The starting design is a 93-residue minibinder directed at an ArsR family transcriptional regulator from Lactobacillaceae.

Target: MKMTTNDVHTTAASDSDIPDDEGLRDILEVFKTMSDPTRMRIILAIAKGPITVNELAAMLDLGQSTVSHQLRILKQTRLVVGDRSGKQIYYHLVDDHVLEIYELTKAHIEEKQHGQ

Starting design: SREAVIEAISILEGALDFFDTVSGQPQGQEIFNAVWAVIWEIDEAEDEGEPVNLDSIRELIRLMREYARDNPADRAKVDKIIRKLEDFVEENQ

The two are predicted to dock like this:
């Protein structure tokens, strides 16, 4: 018998398709970041982009400093990117997958509501 | 350094919060935008392993001094921010 069981709650590298906690960390951080109403509304407004902090603040009826703090979180999780043009920074989603996560979730929810 | 980045961002986020309160005035909005641009620049520089650009912070100090001259009611608050930024520049040059 050669099977050695880890006594700690960490999983050694294996042939399994199921990642360990470290392999999930970045994926879970994305879902955690998106699970906030304000950050989701900012993501959706940026999806129409390109857009500045003050334009986001006006569109969403939020303080500019509030939007700025949320944009730093979204940048740190690599959901948005800013491009400087003159004295302004214009935000875009990193790629189409960011919006697709929202759209897939929305489609799932609407399926349950309309025709099980 | 990481400590320098953390200190700079802490000061600049406080500045962002203050200048948002006066951003209904064009000069206040201009400084809000400038502070935000420097925060963005520092984050980009850290990702590339580059130090904080002290000239960007010196330019903010210049803009904030002009604001304090033009807006005496805000001078005490703005001078506190300026002092923190000046101390930061002195410590990191």
């Amino acid at each position: 018998m050669k099977m050695t069981t880890n006594d700690v709650h960490t999983t050694a590298a294996s042939d399994s398709d199921i990642p360990d906690d470290e392999g999930l960390r970045d994926i879970l951080e994305v879902f955690k970041t998106m699970s906030d109403p304000t950050r989701m509304r900012i993501i959706l407004a940026i999806a129409k982009g390109p857009i500045t902090v003050n334009e986001l603040a006006a569109m969403l009826d939020l303080g500019q400093s509030t939007v700025s703090h949320q944009l730093r979180i979204l940048k740190q999780t690599r959901l948005v990117v800013g491009d400087r043009s003159g004295k302004q920074i214009y935000y875009h989603l990193v790629d189409d997958h960011v919006l697709e996560i929202y759209e897939l979730t929305k489609a799932h929810i609407e399926e349950k509501q309309h025709g099980q | 350094s990481r400590e320098a980045v953390i200190e700079a961002i802490s000061i600049l986020e406080g500045a962002l919060d203050f200048f948002d309160t006066v951003s209904g005035q064009p000069q206040g909005q201009e400084i809000f935008n400038a502070v935000w641009a420097v925060i963005w620049e520092i984050d980009e520089a850290e990702d590339e392993g580059e130090p904080v650009n002290l000239d960007s912070i010196r330019e903010l100090i210049r803009l904030m001094r002009e604001y304090a001259r033009d807006n005496p009611a805000d001078r005490a608050k703005v001078d506190k921010i300026i002092r923190k930024l000046e101390d930061f520049v002195e410590e990191n040059q």

The binder rests its first two helices against the target. On the first, Glu13 reaches the target's His69 and Arg72, and Asp20 hydrogen-bonds to its Gln64 and Ser65. The second lays Phe32, Trp36 and Trp40 across the surface, while Asp43, Glu44 and Asp47 pair with the target's Arg72 and Lys75.

All structures and outcomes here are computed predictions, not measurements. Each variant is compared with the reference, the best design up to that point. Residues cited with numbers below 50 are the binder's, and the rest are the target's.

## Positions 17 and 20

How do glutamates in place of Asp17 and Asp20 affect binding? They erode predicted binding. Position 17 loses its hydrogen bond to the target's His69, and Glu20 keeps its bonds to Gln64 and Ser65 but stops packing against Gln64. The charges are unchanged, so the extra length probably fits poorly.

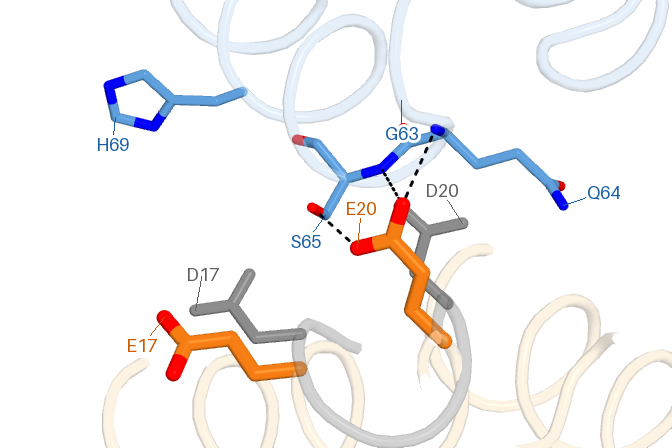
Glutamates at 17 and 20 near Gln64, Ser65 and His69, with old side chains gray, new ones orange and target residues blue. These views use one predicted model apiece and draw its polar contacts as dashes; the text goes by what most predictions agree on, which may be fewer bonds.

## Positions 16 and 32

What would you anticipate from isoleucines in place of Leu16 and Phe32? A steep decline in predicted binding. Phe32 lies against the target's Val53, Gln64 and Ser65, whereas isoleucine only grazes the last two. Position 16 is marginal either way, so losing the broad ring is the likelier cause.

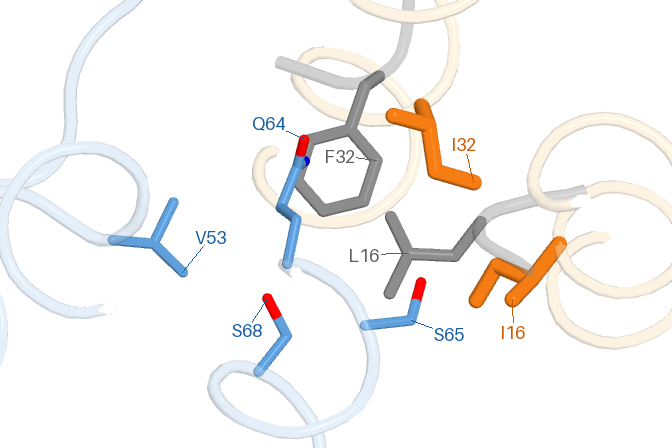
Isoleucines at 16 and 32, with the target's Val53, Gln64, Ser65 and Ser68.

## Positions 32 and 40

Do methionine in place of Phe32 and tyrosine in place of Trp40 strengthen binding? No, predicted binding weakens. Flexible methionine retains only Gln64 of the ring's three partners, and Tyr40 keeps the hydrogen bond to the target's Gly82 backbone but leaves Arg84. The binder's Asp20 also loses its backbone bonds.

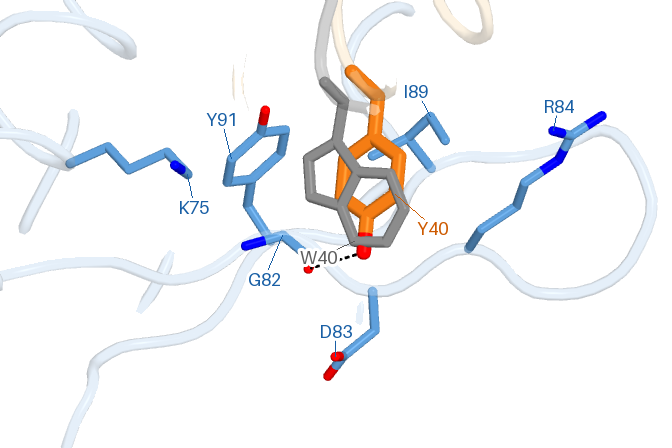
Tyrosine in place of Trp40, with the target's Gly82, Arg84 and Ile89.

## Positions 39 and 40

With valine in place of Ile39 and phenylalanine in place of Trp40, would binding get stronger? Yes, it is predicted to, and this variant becomes the reference. Val39 packs against the target's Arg72, which isoleucine only brushed. Phe40 stays on Gly82 and Ile89, giving up Arg84 and the backbone hydrogen bond, which appear dispensable. Neither change can be credited alone.

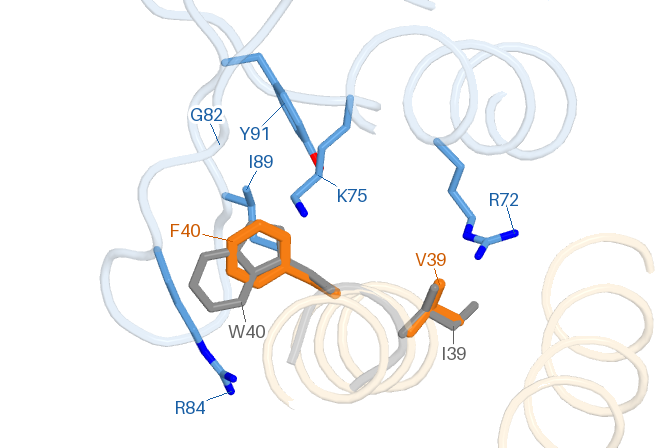
Valine at 39 and phenylalanine at 40, with the target's Arg72, Gly82, Arg84 and Ile89.

## Positions 16 and 45

With lysine in place of Leu16 and aspartate in place of Ala45, is binding more or less avid? Less avid, the prediction suggests. Lys16 gains a hydrogen bond to the target's Ser68, and position 45 stays out of contact. However, Glu13 loses its salt bridge to Arg72 and Trp36 leaves Leu71. A positive charge may be unwelcome so near this basic surface.

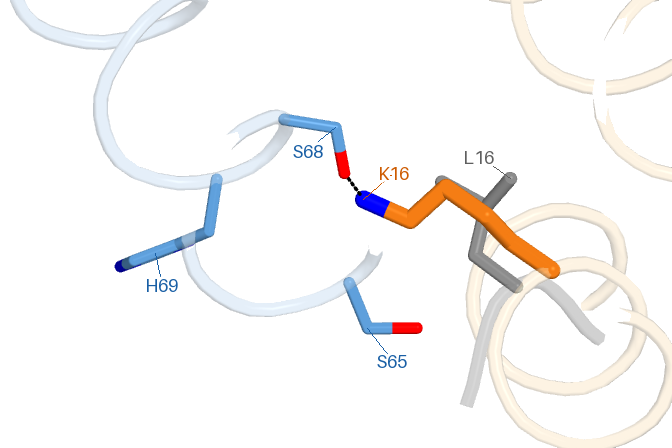
Lysine in place of Leu16, with the target's Ser65, Ser68 and His69.

## Positions 13 and 20

What do tryptophan in place of Glu13 and threonine in place of Asp20 do to binding? They sharply erode it in the prediction. Trp13 covers the target's Ser68, His69 and Arg72 but cannot form a salt bridge. Thr20 keeps just one of aspartate's hydrogen bonds, to the Ser65 backbone. Added packing seems a poor exchange for these polar links.

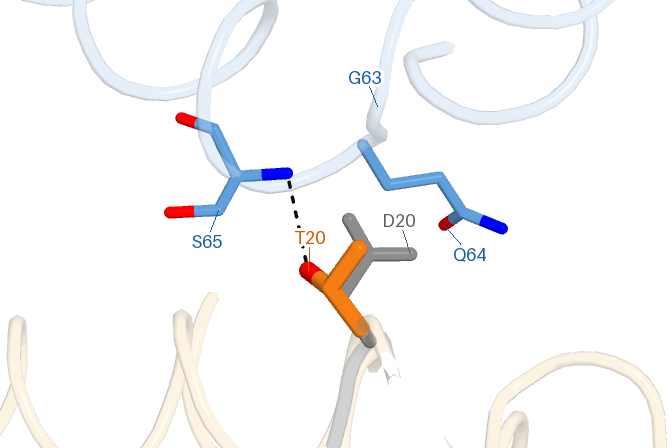
Threonine in place of Asp20, with the target's Gly63, Gln64 and Ser65.

## Positions 13 and 43

What would you expect from tyrosine in place of Glu13 and histidine in place of Asp43? A large predicted decline. Both acids paired with the target's Arg72, so removing them plausibly costs an anchor. The variant has no reliable placement on the target, leaving its new contacts unknown.

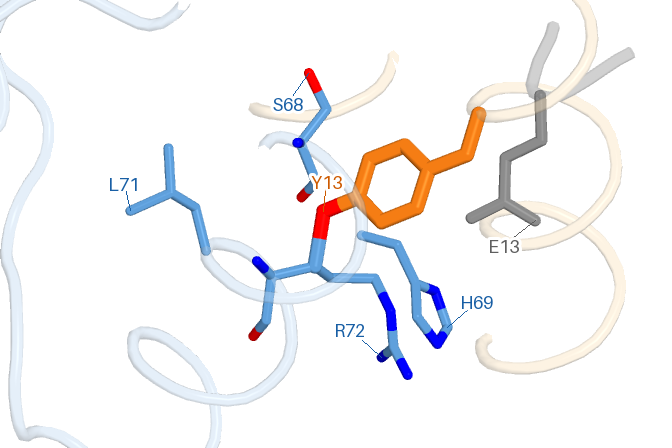
Tyrosine in place of Glu13, with the target's Ser68, His69 and Arg72.

## Positions 9 and 32

Do valine in place of Ile9 and tyrosine in place of Phe32 tighten binding? No, modelled binding is much weaker. Position 9 packs against the target's Arg72 either way. Tyr32 hydrogen-bonds to Ser68 and the backbone of Gln64 and Ser65, but no longer packs on Val53 or Ser65. Its hydroxyl may draw the ring out of its seat.

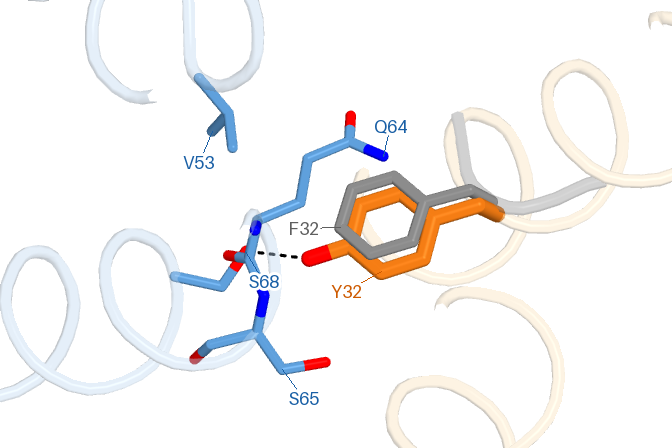
Tyrosine in place of Phe32, with the target's Val53, Gln64, Ser65 and Ser68.

## Positions 16 and 32 again

With isoleucine in place of Leu16 and histidine in place of Phe32, would the binder hold more tightly? No, its predicted hold is far weaker, and no dependable pose emerges. Histidine's smaller, polar ring may be unable to replace phenylalanine against the target's Val53, though there are no contacts to confirm this.

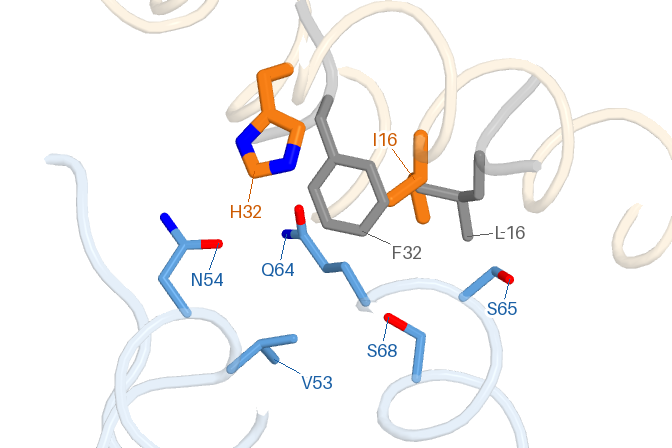
Isoleucine at 16 and histidine at 32, with the target's Val53, Gln64, Ser65 and Ser68.

## Positions 17 and 44

Is binding more or less avid with glutamine in place of Asp17 and aspartate in place of Glu44? Less avid, as computed. Position 17 only skims the target's Ser65, before and after. The shorter Asp44 still pairs with Lys75, but the binder's Asp47 no longer does, perhaps because the lysine shifts.

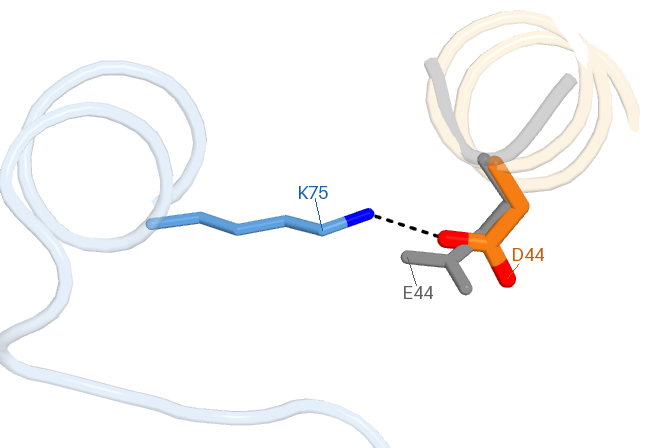
Aspartate in place of Glu44, with the target's Lys75.

## Positions 36 and 40

How do arginine in place of Trp36 and tyrosine in place of Phe40 alter binding? They reduce predicted binding. Trp36 spans the target's Val53, Ser68, Leu71, Arg72 and Tyr91, and hydrogen-bonds to the last. Arginine keeps only Val53 and adds a bond to the Lys87 backbone. Tyr40 widens its contacts, apparently without making up for the lost indole.

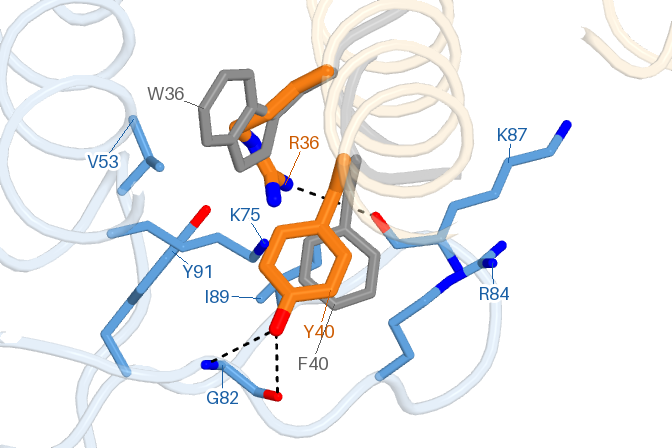
Arginine at 36 and tyrosine at 40, with the target's Val53, Gly82, Lys87 and Tyr91.

## Positions 29 and 32

What should follow from asparagine in place of Gln29 and threonine in place of Phe32? A major drop in predicted binding. The shorter Asn29 loses the hydrogen bond to the target's Gln64, and Thr32 makes only glancing contact. The binder shifts and Asp20 loses its backbone bonds, suggesting that these residues support one another.

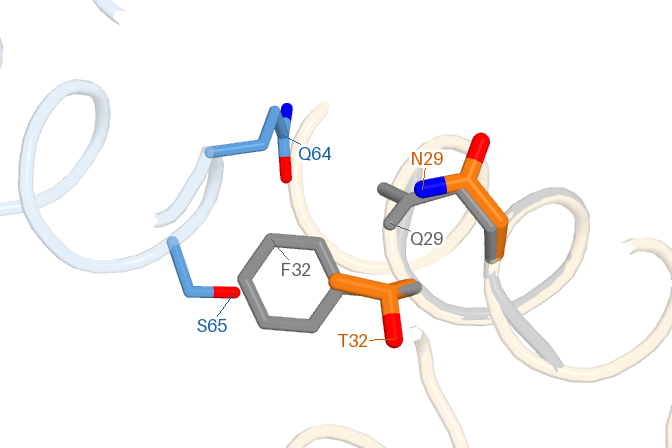
Asparagine at 29 and threonine at 32 near the target's Gln64 and Ser65, with the old binder laid onto the new pose.

## Positions 9 and 31

Do valine in place of Ile9 and glutamine in place of Ile31 strengthen binding? Yes, predicted binding improves, making this the new reference. Position 9 still packs against the target's Arg72 and position 31 has no lasting contact, so the contacts do not explain the gain. Valine's success here does point to Tyr32 as the trouble in their earlier pairing.

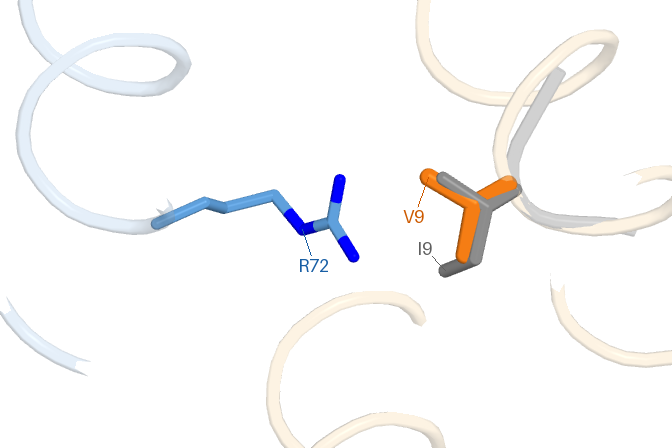
Valine in place of Ile9, with the target's Arg72.

## Positions 16 and 44

Would methionine in place of Leu16 and aspartate in place of Glu44 give stronger binding? No, it is expected to weaken. Met16 settles against the target's Ser68, which leucine only grazed, and Asp44 keeps the Lys75 salt bridge. No lost contact accounts for the result, though both variants with Asp44 fare worse.

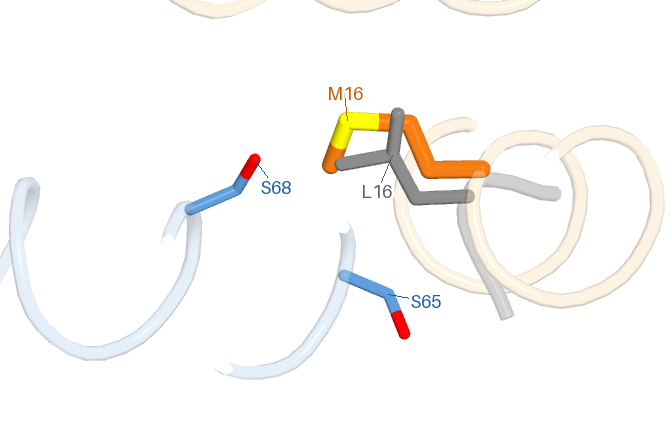
Methionine in place of Leu16, with the target's Ser65 and Ser68.

## Positions 17 and 33

With glutamine in place of Asp17 and aspartate in place of Asn33, does avidity rise or fall? It is predicted to rise, and both changes enter the reference. Asp33 hydrogen-bonds to the target's Gln88, which asparagine scarcely reached, while position 17 gives up a bond to Ser65. The new bond may help, but it is not tested alone.

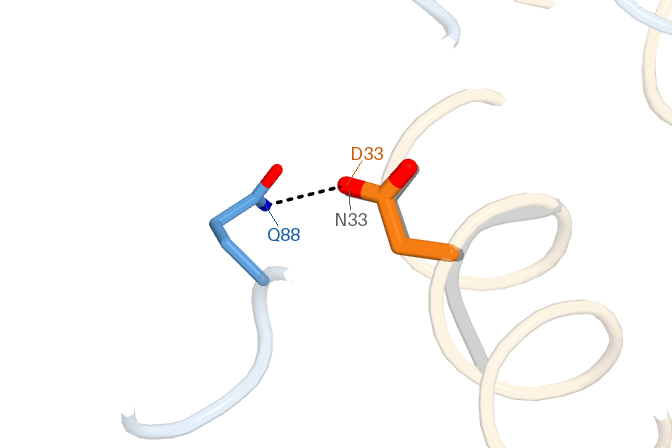
Aspartate in place of Asn33, with the target's Gln88.

## Positions 13 and 39

What do aspartates in place of Glu13 and Val39 do to binding? They cut predicted binding severely. Both form salt bridges with the target's Arg72, but position 13 loses its bond to His69, and both Trp36 and Asp43 lose Arg72. The new acids may pull the arginine away from its established partners.

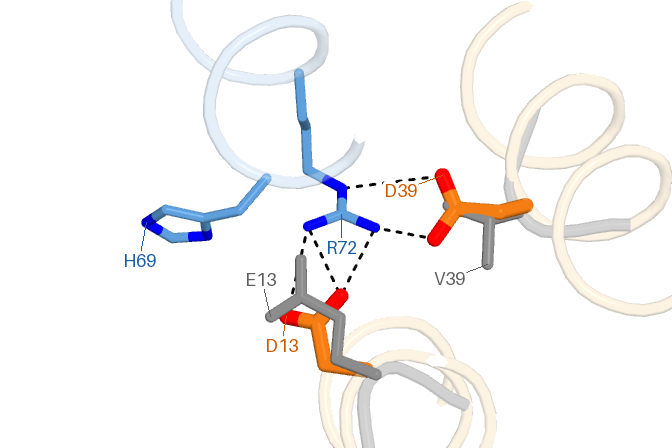
Aspartates at 13 and 39, with the target's His69 and Arg72.

## Positions 32 and 44

What would you anticipate from valine in place of Phe32 and lysine in place of Glu44? A large decline in computed binding. Val32 retains only the target's Gln64, and Lys44 turns a salt bridge with Lys75 into a meeting of like charges. A new pairing of Glu41 with Arg84 evidently does not compensate.

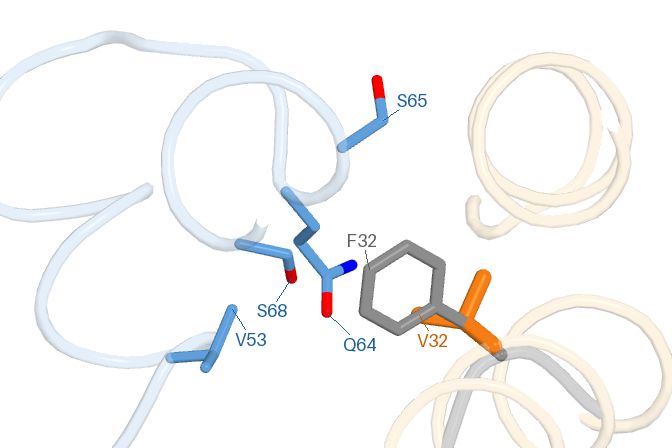
Valine in place of Phe32, with the target's Val53, Gln64 and Ser65.

## Positions 13 and 39 again

Do tryptophans in place of Glu13 and Val39 improve binding? No, predicted binding is far weaker. Trp13 packs against the target's Ser65 and His69 but forfeits glutamate's hydrogen bond and salt bridge. Trp39 takes valine's place against Arg72, and its bulk may be why Trp36 and Asp43 lose that residue.

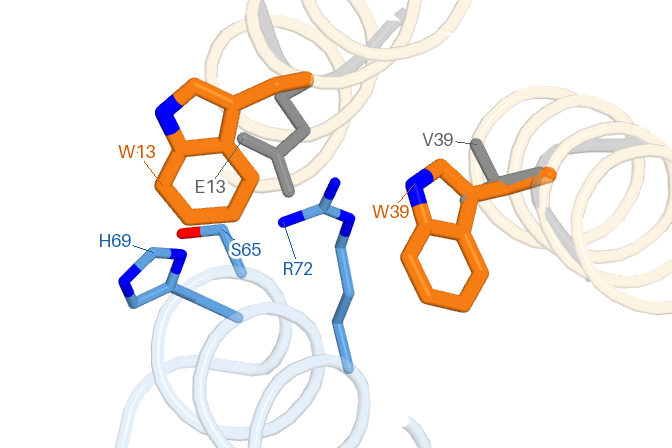
Tryptophans at 13 and 39, with the target's Ser65, His69 and Arg72.

## Positions 23 and 43

With alanine in place of Ser23 and lysine in place of Asp43, would binding strengthen? No, it is predicted to weaken greatly. Ala23, in the loop, lacks the hydroxyl that bonded to the target's Gln64. Lys43 loses the Arg72 salt bridge and finds no steady partner, as might be expected beside two positive residues.

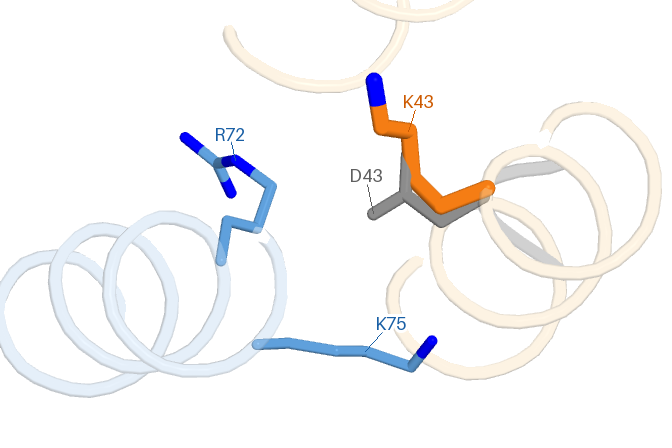
Lysine in place of Asp43, with the target's Arg72 and Lys75.

## What this target wants

The best design carries Val9, Gln17, Gln31, Asp33, Val39 and Phe40. It has a confidently modelled interface and far better predicted binding than the start.

Final design: SREAVIEAVSILEGALQFFDTVSGQPQGQEQFDAVWAVVFEIDEAEDEGEPVNLDSIRELIRLMREYARDNPADRAKVDKIIRKLEDFVEENQ

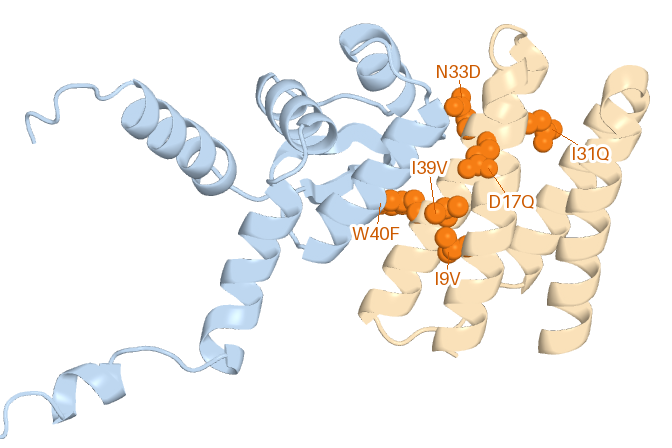
The final complex, with the target pale blue, the binder pale orange and the side chains that differ from the start as orange spheres.

The predictions favor an aromatic center: Phe32 against the target's Val53, Gln64 and Ser65, Trp36 between Val53, Leu71 and Tyr91, and Phe40 on Gly82 and Ile89. Every variant that replaces Phe32 fares worse, whether the substitute is aliphatic, polar or another ring.

Around that center, they favor acids facing the target's basic residues, with Glu13 and Asp43 on Arg72, and Glu44 and Asp47 on Lys75. Compact valines at 9 and 39 pack against Arg72. Asp20, Ser23 and Gln29 supply hydrogen bonds around the target's Gln64 and Ser65, and Asp33 adds one to Gln88.

Because the changes come in pairs, individual effects remain inferences. Still, the predictions argue against lysines at 16, 43 or 44, rings at 13, bulk or charge at 39, and changing the length of the acids at 13, 20 or 44. A new contact is seldom worth displacing an established one.